Reading an antibody interface with a NifU domain, one side chain at a time

The surface this antibody covers is built from helices and a loop, with hydrophobic side chains lying beside a tyrosine and an aspartate. It belongs to the NIF system FeS cluster assembly NifU C-terminal domain-containing protein from the Bacteroidota/Chlorobiota group. The binder is an Fv, a pair of heavy (VH) and light (VL) variable domains. All structures and binding outcomes here are computed, and none has been tested by experiment.

Target sequence: MSENVSMTAAKDPGLRVQVEAALDTLRPYLEADGGSVRLVEITEEMVVELELLGACETCPMSSMTLRAGIEQAVKRSVPQINRVEAVNV

Starting design: VH: EVQLVQSGAEVKKPGSSVKVSCKASGGTYTVLIDSWVRQAPGQGLEWMGGIISKFELINYAQKFQGRVTITADESTSTAYMELSSLRSEDTAVYYCARRFRQGDVTQYSWGQGTLVTVSS VL: NFMLTQPHSVSESPGKTVTISCTRSSGSIGSHYVYWYQQRPGSAPTTVIYLNDERPSGVPDRFSGSIDSSSNSASLTISGLKTEDEADYYCQSGVGPGTPPVFGGGTKLTVL

Computed backbone of the complex, before any changes:
Amino acid sequence: MSENVSMTAAKDPGLRVQVEAALDTLRPYLEADGGSVRLVEITEEMVVELELLGACETCPMSSMTLRAGIEQAVKRSVPQINRVEAVNV
Amino acid sequence: EVQLVQSGAEVKKPGSSVKVSCKASGGTYTVLIDSWVRQAPGQGLEWMGGIISKFELINYAQKFQGRVTITADESTSTAYMELSSLRSEDTAVYYCARRFRQGDVTQYSWGQGTLVTVSS
Amino acid sequence: NFMLTQPHSVSESPGKTVTISCTRSSGSIGSHYVYWYQQRPGSAPTTVIYLNDERPSGVPDRFSGSIDSSSNSASLTISGLKTEDEADYYCQSGVGPGTPPVFGGGTKLTVL
């Protein structure tokens, strides 16, 4: 029997690496249309804060739909993540 | 290199619909973006819409909103564009423009075009 | 929203160099990547420049793309002009994933 250990995003040293790996799988799709993303922070509430770059930065409608798609892909790979937010829109 | 082949020319009556296909072949690749562009006789290129299937992101030009449906079938590497409520102004050559990743290379390919003629 | 303006036509002699401009009406040309398409008469477009200045495989290096922030424009430059380069050329500025791209009106290049 393993003990449950209370882990937060701030205490999991590999969480940023896992989220970056998930984002890397998405970057070819973003870059093909002139966009990109940068990981800013993972909060204690398990919110991934992204900066949308290039073409992704300037279109609010696409930003909302794109954020949801990124969120689904990230949560599929890193189930601890609660949601994804774009901090520069 | 990825090759795109579109379905054949069509003659349609006003008020009907047309569905154009665009099949990709030529090795192993990942489809990044599927776009549809049309060109009326003697005119420039006009974007109709596009899809990024990975993100379930579909966007249509406002001019075609409500009349155009763009889909992709990943199992057959085929993209589709359907345009309904056709009118004579819809007479044009319809192109698929698809972006692919093959290894580290992004490939930008156009189909050969599909002439759709709308006449009574 | 913005427009991309191209000259309606340009002409130049074989062996010479031509530059086709693509001027953005509002916002910076550098905000989005620019793409260039060649369309020979009766044929489908083909991509000759992507991501401002990159060439797809099979496109000769005499085709080049550039961005000029001071004139808020992109340019397609074709050196060593050949009669086979006679075509319509379109610029396109990307606005993001799934966002409608903006096309220029096209430029007819005549090689005399």

Numbering runs sequentially along each chain, and antibody residues carry a VH or VL label. In the starting model, CDR-H1 and CDR-H2 gather around target Y29, while VH R99 in CDR-H3 forms a salt bridge with target D33. The VL loops reach target A32 to G34 and the stretch around target C59. Each mutant is compared with the working design, the best so far, which is initially the starting design.

What does VH L32D, an acid in place of a CDR-H1 leucine, do? Prediction: it impairs binding. The leucine rests against target P28, Y29 and A32, and the mutant has no reliable bound pose. A short, charged side chain is probably a poor partner for this largely nonpolar patch.

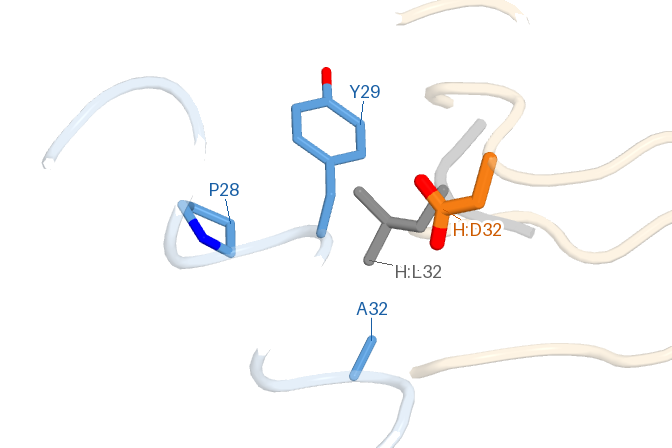
VH L32D with target P28, Y29 and A32, showing the old side chain in gray, the new one in orange and target residues in blue. Dashes in these pictures mark polar contacts in a single prediction; the text goes by what most predictions agree on, which may be fewer bonds.

How does VH I33Y, a larger side chain next door, fare? Prediction: binding stays about the same. The isoleucine touches target A32, whereas the tyrosine finds no consistent partner. Elsewhere, VL Y33 gains a contact with target D33, which may offset the loss. The working design keeps its isoleucine.

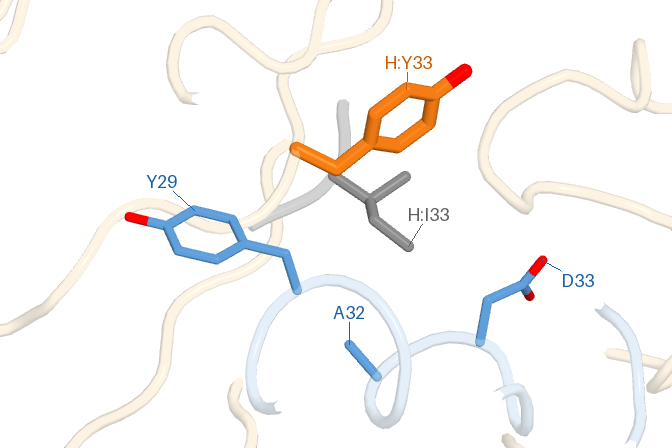
VH I33Y with target Y29, A32 and D33.

What happens when VH L57E puts a glutamate in CDR-H2? Prediction: binding is impaired. The leucine lies against target T65, but with glutamate the antibody cannot be placed with confidence. The cost of taking a charged group partly out of water is a plausible cause.

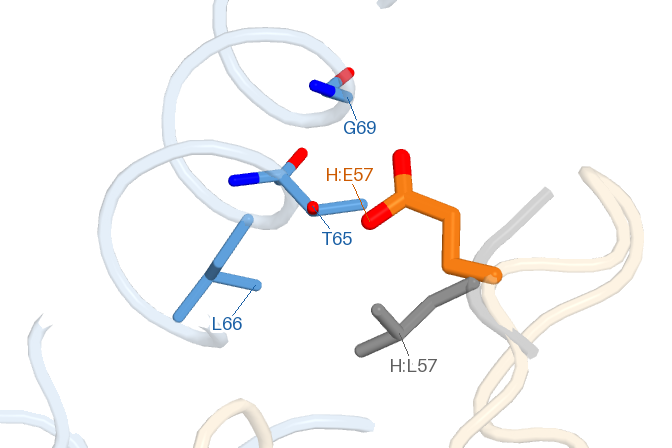
VH L57E laid onto the earlier design's pose, with target T65, L66 and G69.

What about VH L32V, which shortens the CDR-H1 leucine but keeps it hydrophobic? Prediction: this change impairs binding. No dependable pose replaces the one in which leucine meets target P28, Y29 and A32. Nonpolar character alone seems insufficient, and valine may lack the reach.

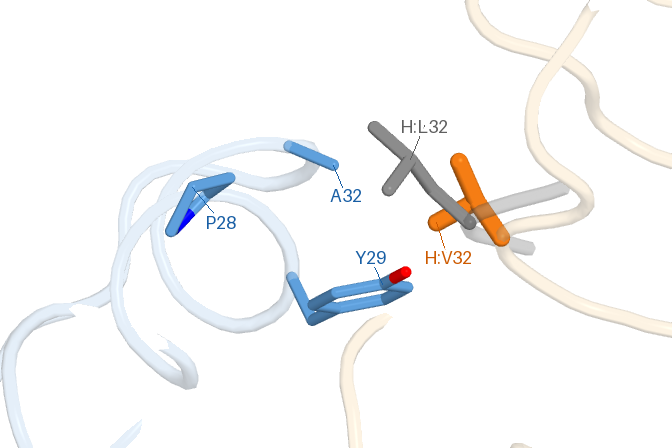
VH L32V beside target P28, Y29 and A32.

What is the effect of removing a CDR-H3 charge with VH R101I? Prediction: binding is essentially unchanged. Arginine and isoleucine both lean on target P28, which suggests that the contact uses the carbon portion of the arginine more than its charge. The change is not carried forward.

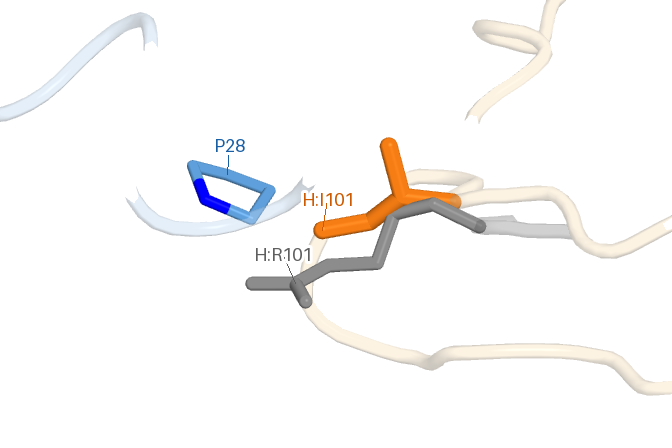
VH R101I next to target P28.

How does CDR-L3 respond to VL P97L? Prediction: binding holds about level. The proline contacts target D33, the leucine adds target L30 and L66, and VL T99 now also nestles against target S62. The contacts do not explain why this extra packing brings no gain. Proline stays.

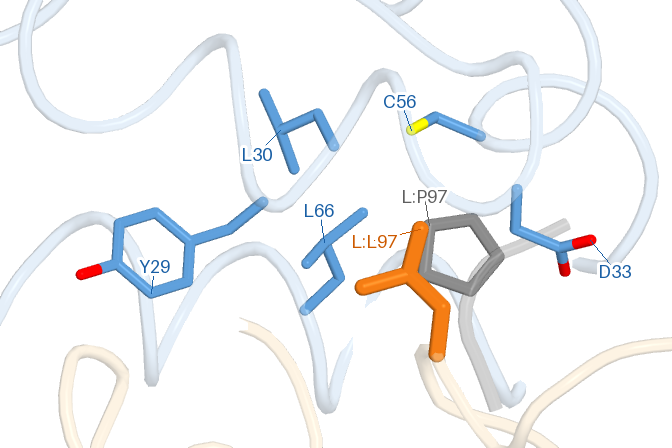
VL P97L with target Y29, L30, D33, C56 and L66.

What if VH L32Y brings an aromatic ring to CDR-H1? Prediction: the ring impairs binding. Leucine's fit against target P28, Y29 and A32 gives way to an uncertain pose. With aspartate, valine and tyrosine all falling short, this position appears to need leucine's size and shape as well as its hydrophobicity.

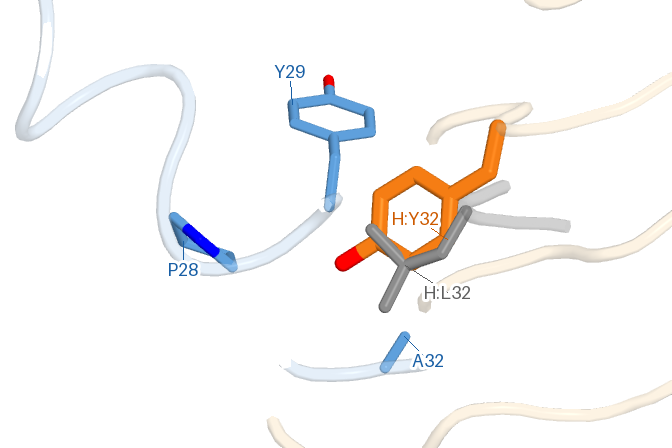
VH L32Y beside target P28, Y29 and A32.

What comes of trading one ring for another in CDR-L1, with VL H32F? Prediction: there is little effect on binding. The histidine makes a hydrogen bond to target T58, while the phenylalanine only grazes target T58 and C59. That bond seems to contribute little, perhaps because water can replace it. The histidine is retained.

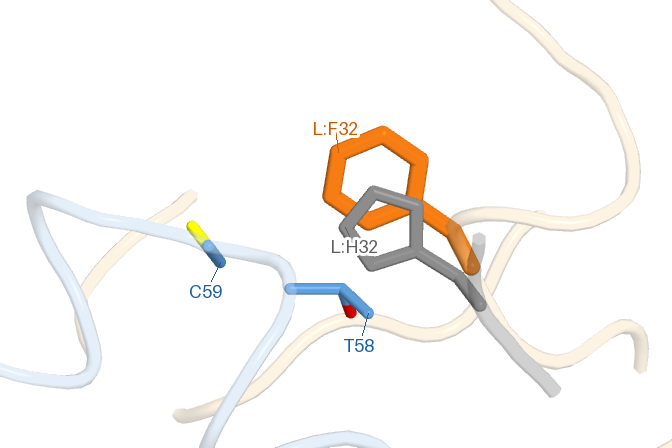
VL H32F with target T58 and C59, the old binder laid onto the new pose.

And VL Y33F, which removes a hydroxyl from the same loop? Prediction: binding is much as before. Either ring sits against target G34, so the hydroxyl looks dispensable. The working design is still the starting sequence.

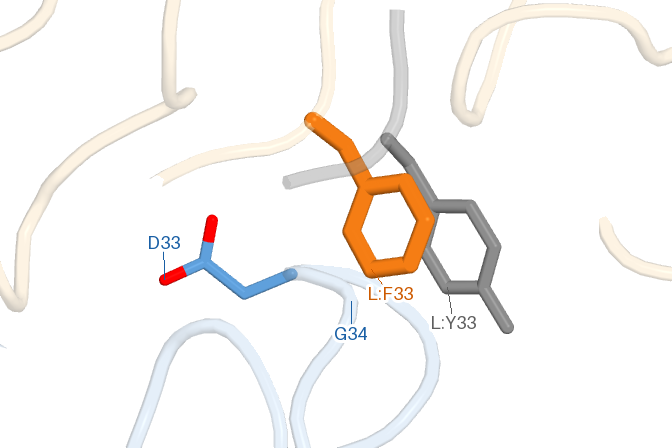
VL Y33F near target D33 and G34.

How does a phenylalanine do in CDR-H3, as VH R101F? Prediction: it impairs binding. The arginine lies on target P28, but the mutant settles into no trustworthy pose. Since isoleucine is tolerated here, the broad, rigid ring is a likelier cause than the loss of charge.

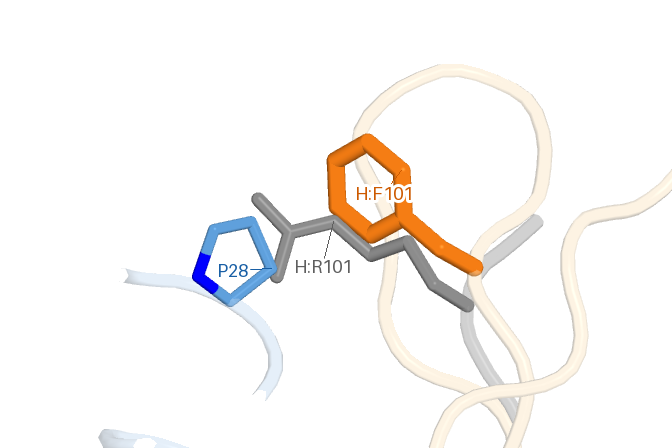
VH R101F next to target P28.

What follows from VL Y35R, an arginine in CDR-L1? Prediction: impaired binding. The tyrosine forms a hydrogen bond with the backbone of target A32, and the mutant's placement is unclear. Arginine can donate hydrogen bonds too, but it is flexible and charged, and may not hold a donor where the ring does.

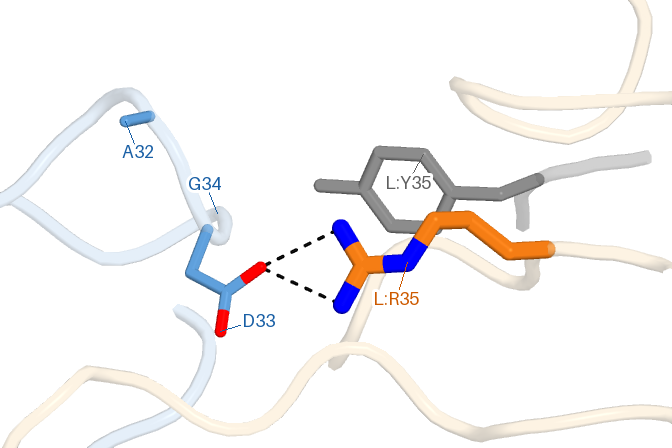
VL Y35R with target A32, D33 and G34.

What about swapping a CDR-L1 ring for a small acid, with VL Y33D? Prediction: the swap improves binding. The tyrosine lies against target G34, which the aspartate hardly reaches. The gains appear on the other chain, where VH I52 now meets target D33, VH L57 meets target S62 and VH R99 meets target A32. Removing the ring may let the whole Fv settle more snugly, though an effect of the charge cannot be excluded. VL Y33D joins the working design.

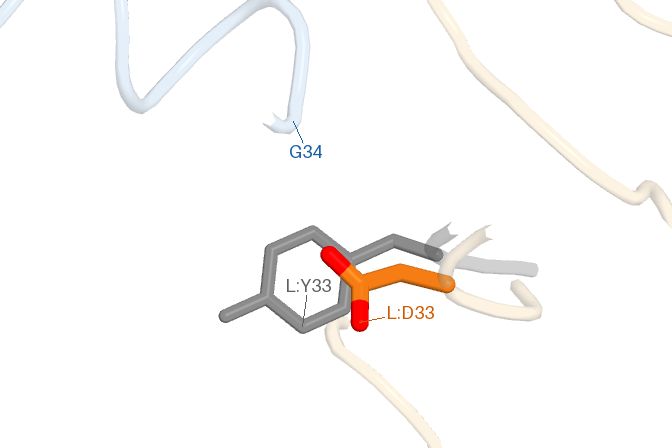
VL Y33D near target G34.

On this background, what does VL P97F do in CDR-L3? Prediction: binding is impaired. The proline now only brushes target D33 and S62, and the phenylalanine mutant has no convincing pose. Leucine is tolerated here on the starting background, so the ring's bulk may matter more than the loss of proline's stiffness.

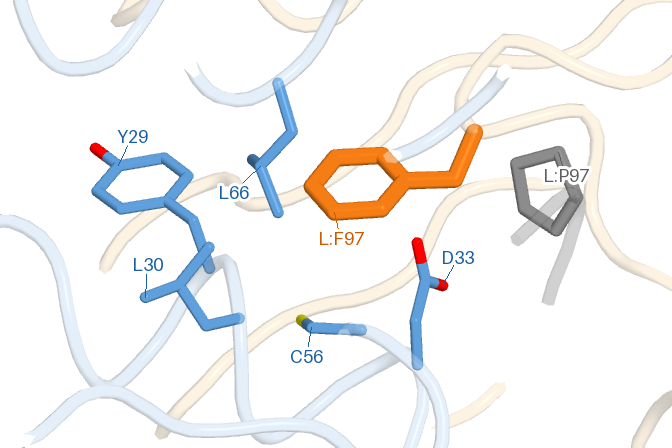
VL P97F with target Y29, L30, D33, C56 and L66.

How does a positive charge in CDR-H2, from VH I52R, play out? Prediction: it severely impairs binding. The isoleucine is tucked against target Y29 and D33. Although arginine could in principle pair with that aspartate, no reliable complex emerges. The space probably suits a compact hydrophobic side chain better than a long, charged one.

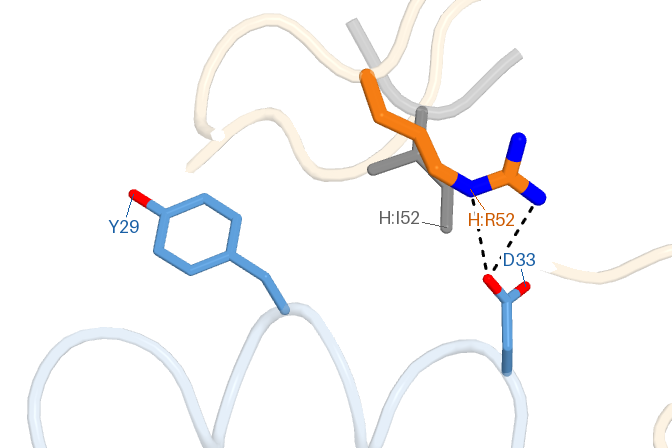
VH I52R beside target Y29 and D33.

What happens when VL G98L gives a CDR-L3 glycine a side chain? Prediction: binding improves greatly. The hydrogen bond from this residue's backbone to target D33 survives, and the leucine adds packing against target D33, A55 and C59. Its neighbour VL T99 gives up a contact with target A55 and a hydrogen bond to the backbone of target D33. Filling space that glycine leaves empty appears to outweigh those losses. The working design now carries VL Y33D and VL G98L.

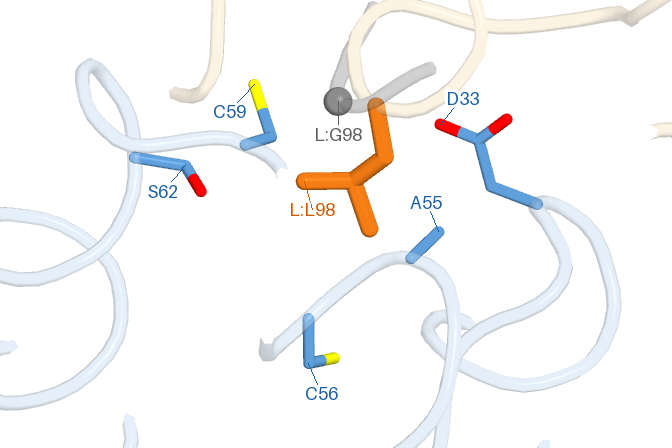
VL G98L with target D33, A55, C56, C59 and S62.

What is the result of VH F55L, a smaller hydrophobic residue in CDR-H2? Prediction: improved binding. The phenylalanine touches target L26, Y29, L30, L66 and G69. The leucine keeps target L26 and L30 and reaches target I70, while VL L98 loses touch with target A55. A branched side chain may nest among these aliphatic residues better than a flat ring does, despite touching less of the site. VH F55L is kept as well.

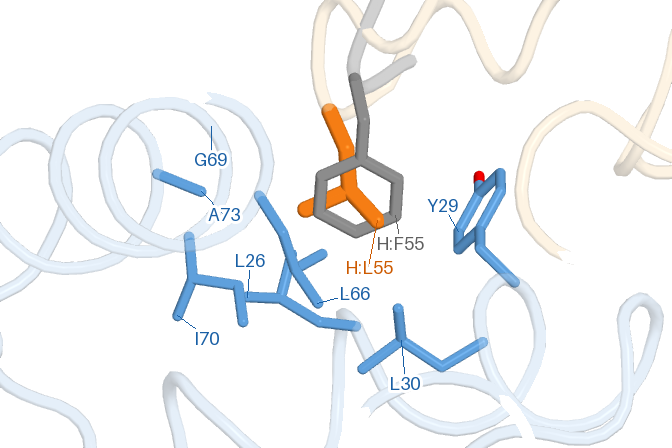
VH F55L with target L26, Y29, L30, L66, G69, I70 and A73.

How does a polar ring at the same position, VH L55H, compare? Prediction: binding is greatly impaired. The histidine forms a hydrogen bond to the backbone of target T25 and touches target L26 and Y29, but lets go of target L30 and I70. Other contacts disappear too: VH L32 with target P28, VH I52 with target D33, and VH K54 with target L26. The new bond apparently cannot repay the lost hydrophobic packing, and leucine remains.

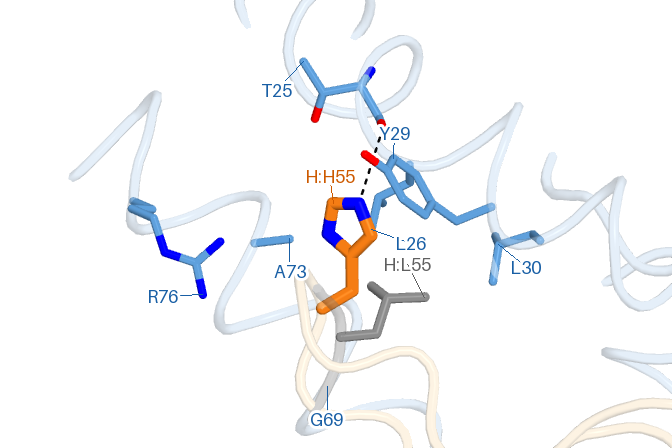
VH L55H with target T25, L26, Y29, L30, G69, A73 and R76.

What if VL L98F enlarges the CDR-L3 leucine? Prediction: the larger residue impairs binding. In the working design, the leucine contacts target D33, C59 and L66. The phenylalanine keeps its backbone hydrogen bond to target D33 and its packing on target D33 and C59, adds target L30, A55 and C56, and loses target L66. VH E56 also gains a salt bridge with target R76. These contacts do not readily explain the outcome, though the ring may crowd the site. The change is set aside.

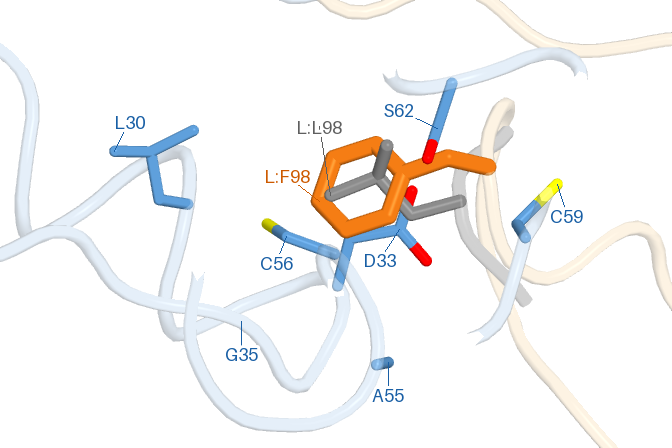
VL L98F with target L30, D33, G35, A55, C56, C59 and S62.

The best design in the series combines VH F55L, VL Y33D and VL G98L. Together these changes are predicted to improve binding greatly over the start, and the interface is modelled with confidence.

Final design: VH: EVQLVQSGAEVKKPGSSVKVSCKASGGTYTVLIDSWVRQAPGQGLEWMGGIISKLELINYAQKFQGRVTITADESTSTAYMELSSLRSEDTAVYYCARRFRQGDVTQYSWGQGTLVTVSS VL: NFMLTQPHSVSESPGKTVTISCTRSSGSIGSHDVYWYQQRPGSAPTTVIYLNDERPSGVPDRFSGSIDSSSNSASLTISGLKTEDEADYYCQSGVGPLTPPVFGGGTKLTVL

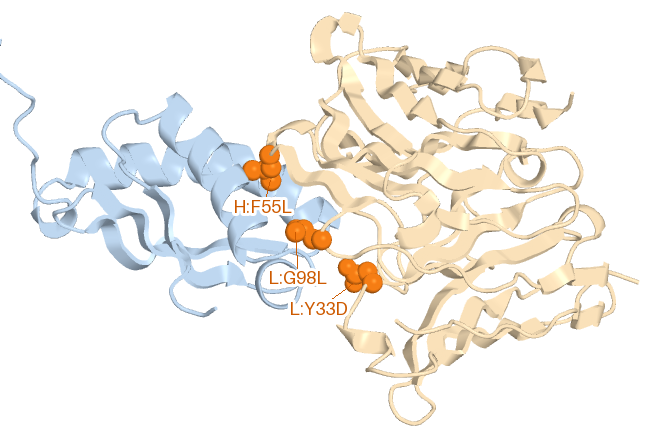
The whole final complex, with the target in pale blue, the binder in pale orange and the side chains that differ from the start as orange spheres.

What this target wants, as the predictions have it, is hydrophobic side chains of moderate size against its helices. They favor leucine at VH 32 over target P28, Y29 and A32, and isoleucine at VH 52 against target Y29 and D33. They also favor leucine at VH 55 among target L26, L30 and I70, at VH 57 along target M61, T65 and L66, and at VL 98 against target D33, C59 and L66.

The polar side of the modelled interface centres on target D33, which takes hydrogen bonds from the backbones of VL G96, L98 and T99 and from the VL T99 side chain, while VH R99 bonds to the backbone of target A32. Nearby, the predictions prefer a small aspartate to a ring at VL 33, and tyrosine to arginine at VL 35. There is some latitude at VH 33, VH 101, VL 32 and VL 97.

The predictions argue against acids at VH 32 and VH 57, arginine at VH 52, histidine at VH 55, the shorter valine at VH 32, and aromatic rings at VH 32, VH 101, VL 97 and VL 98. On this surface they favor a side chain that fits its space over one that merely touches more of the target.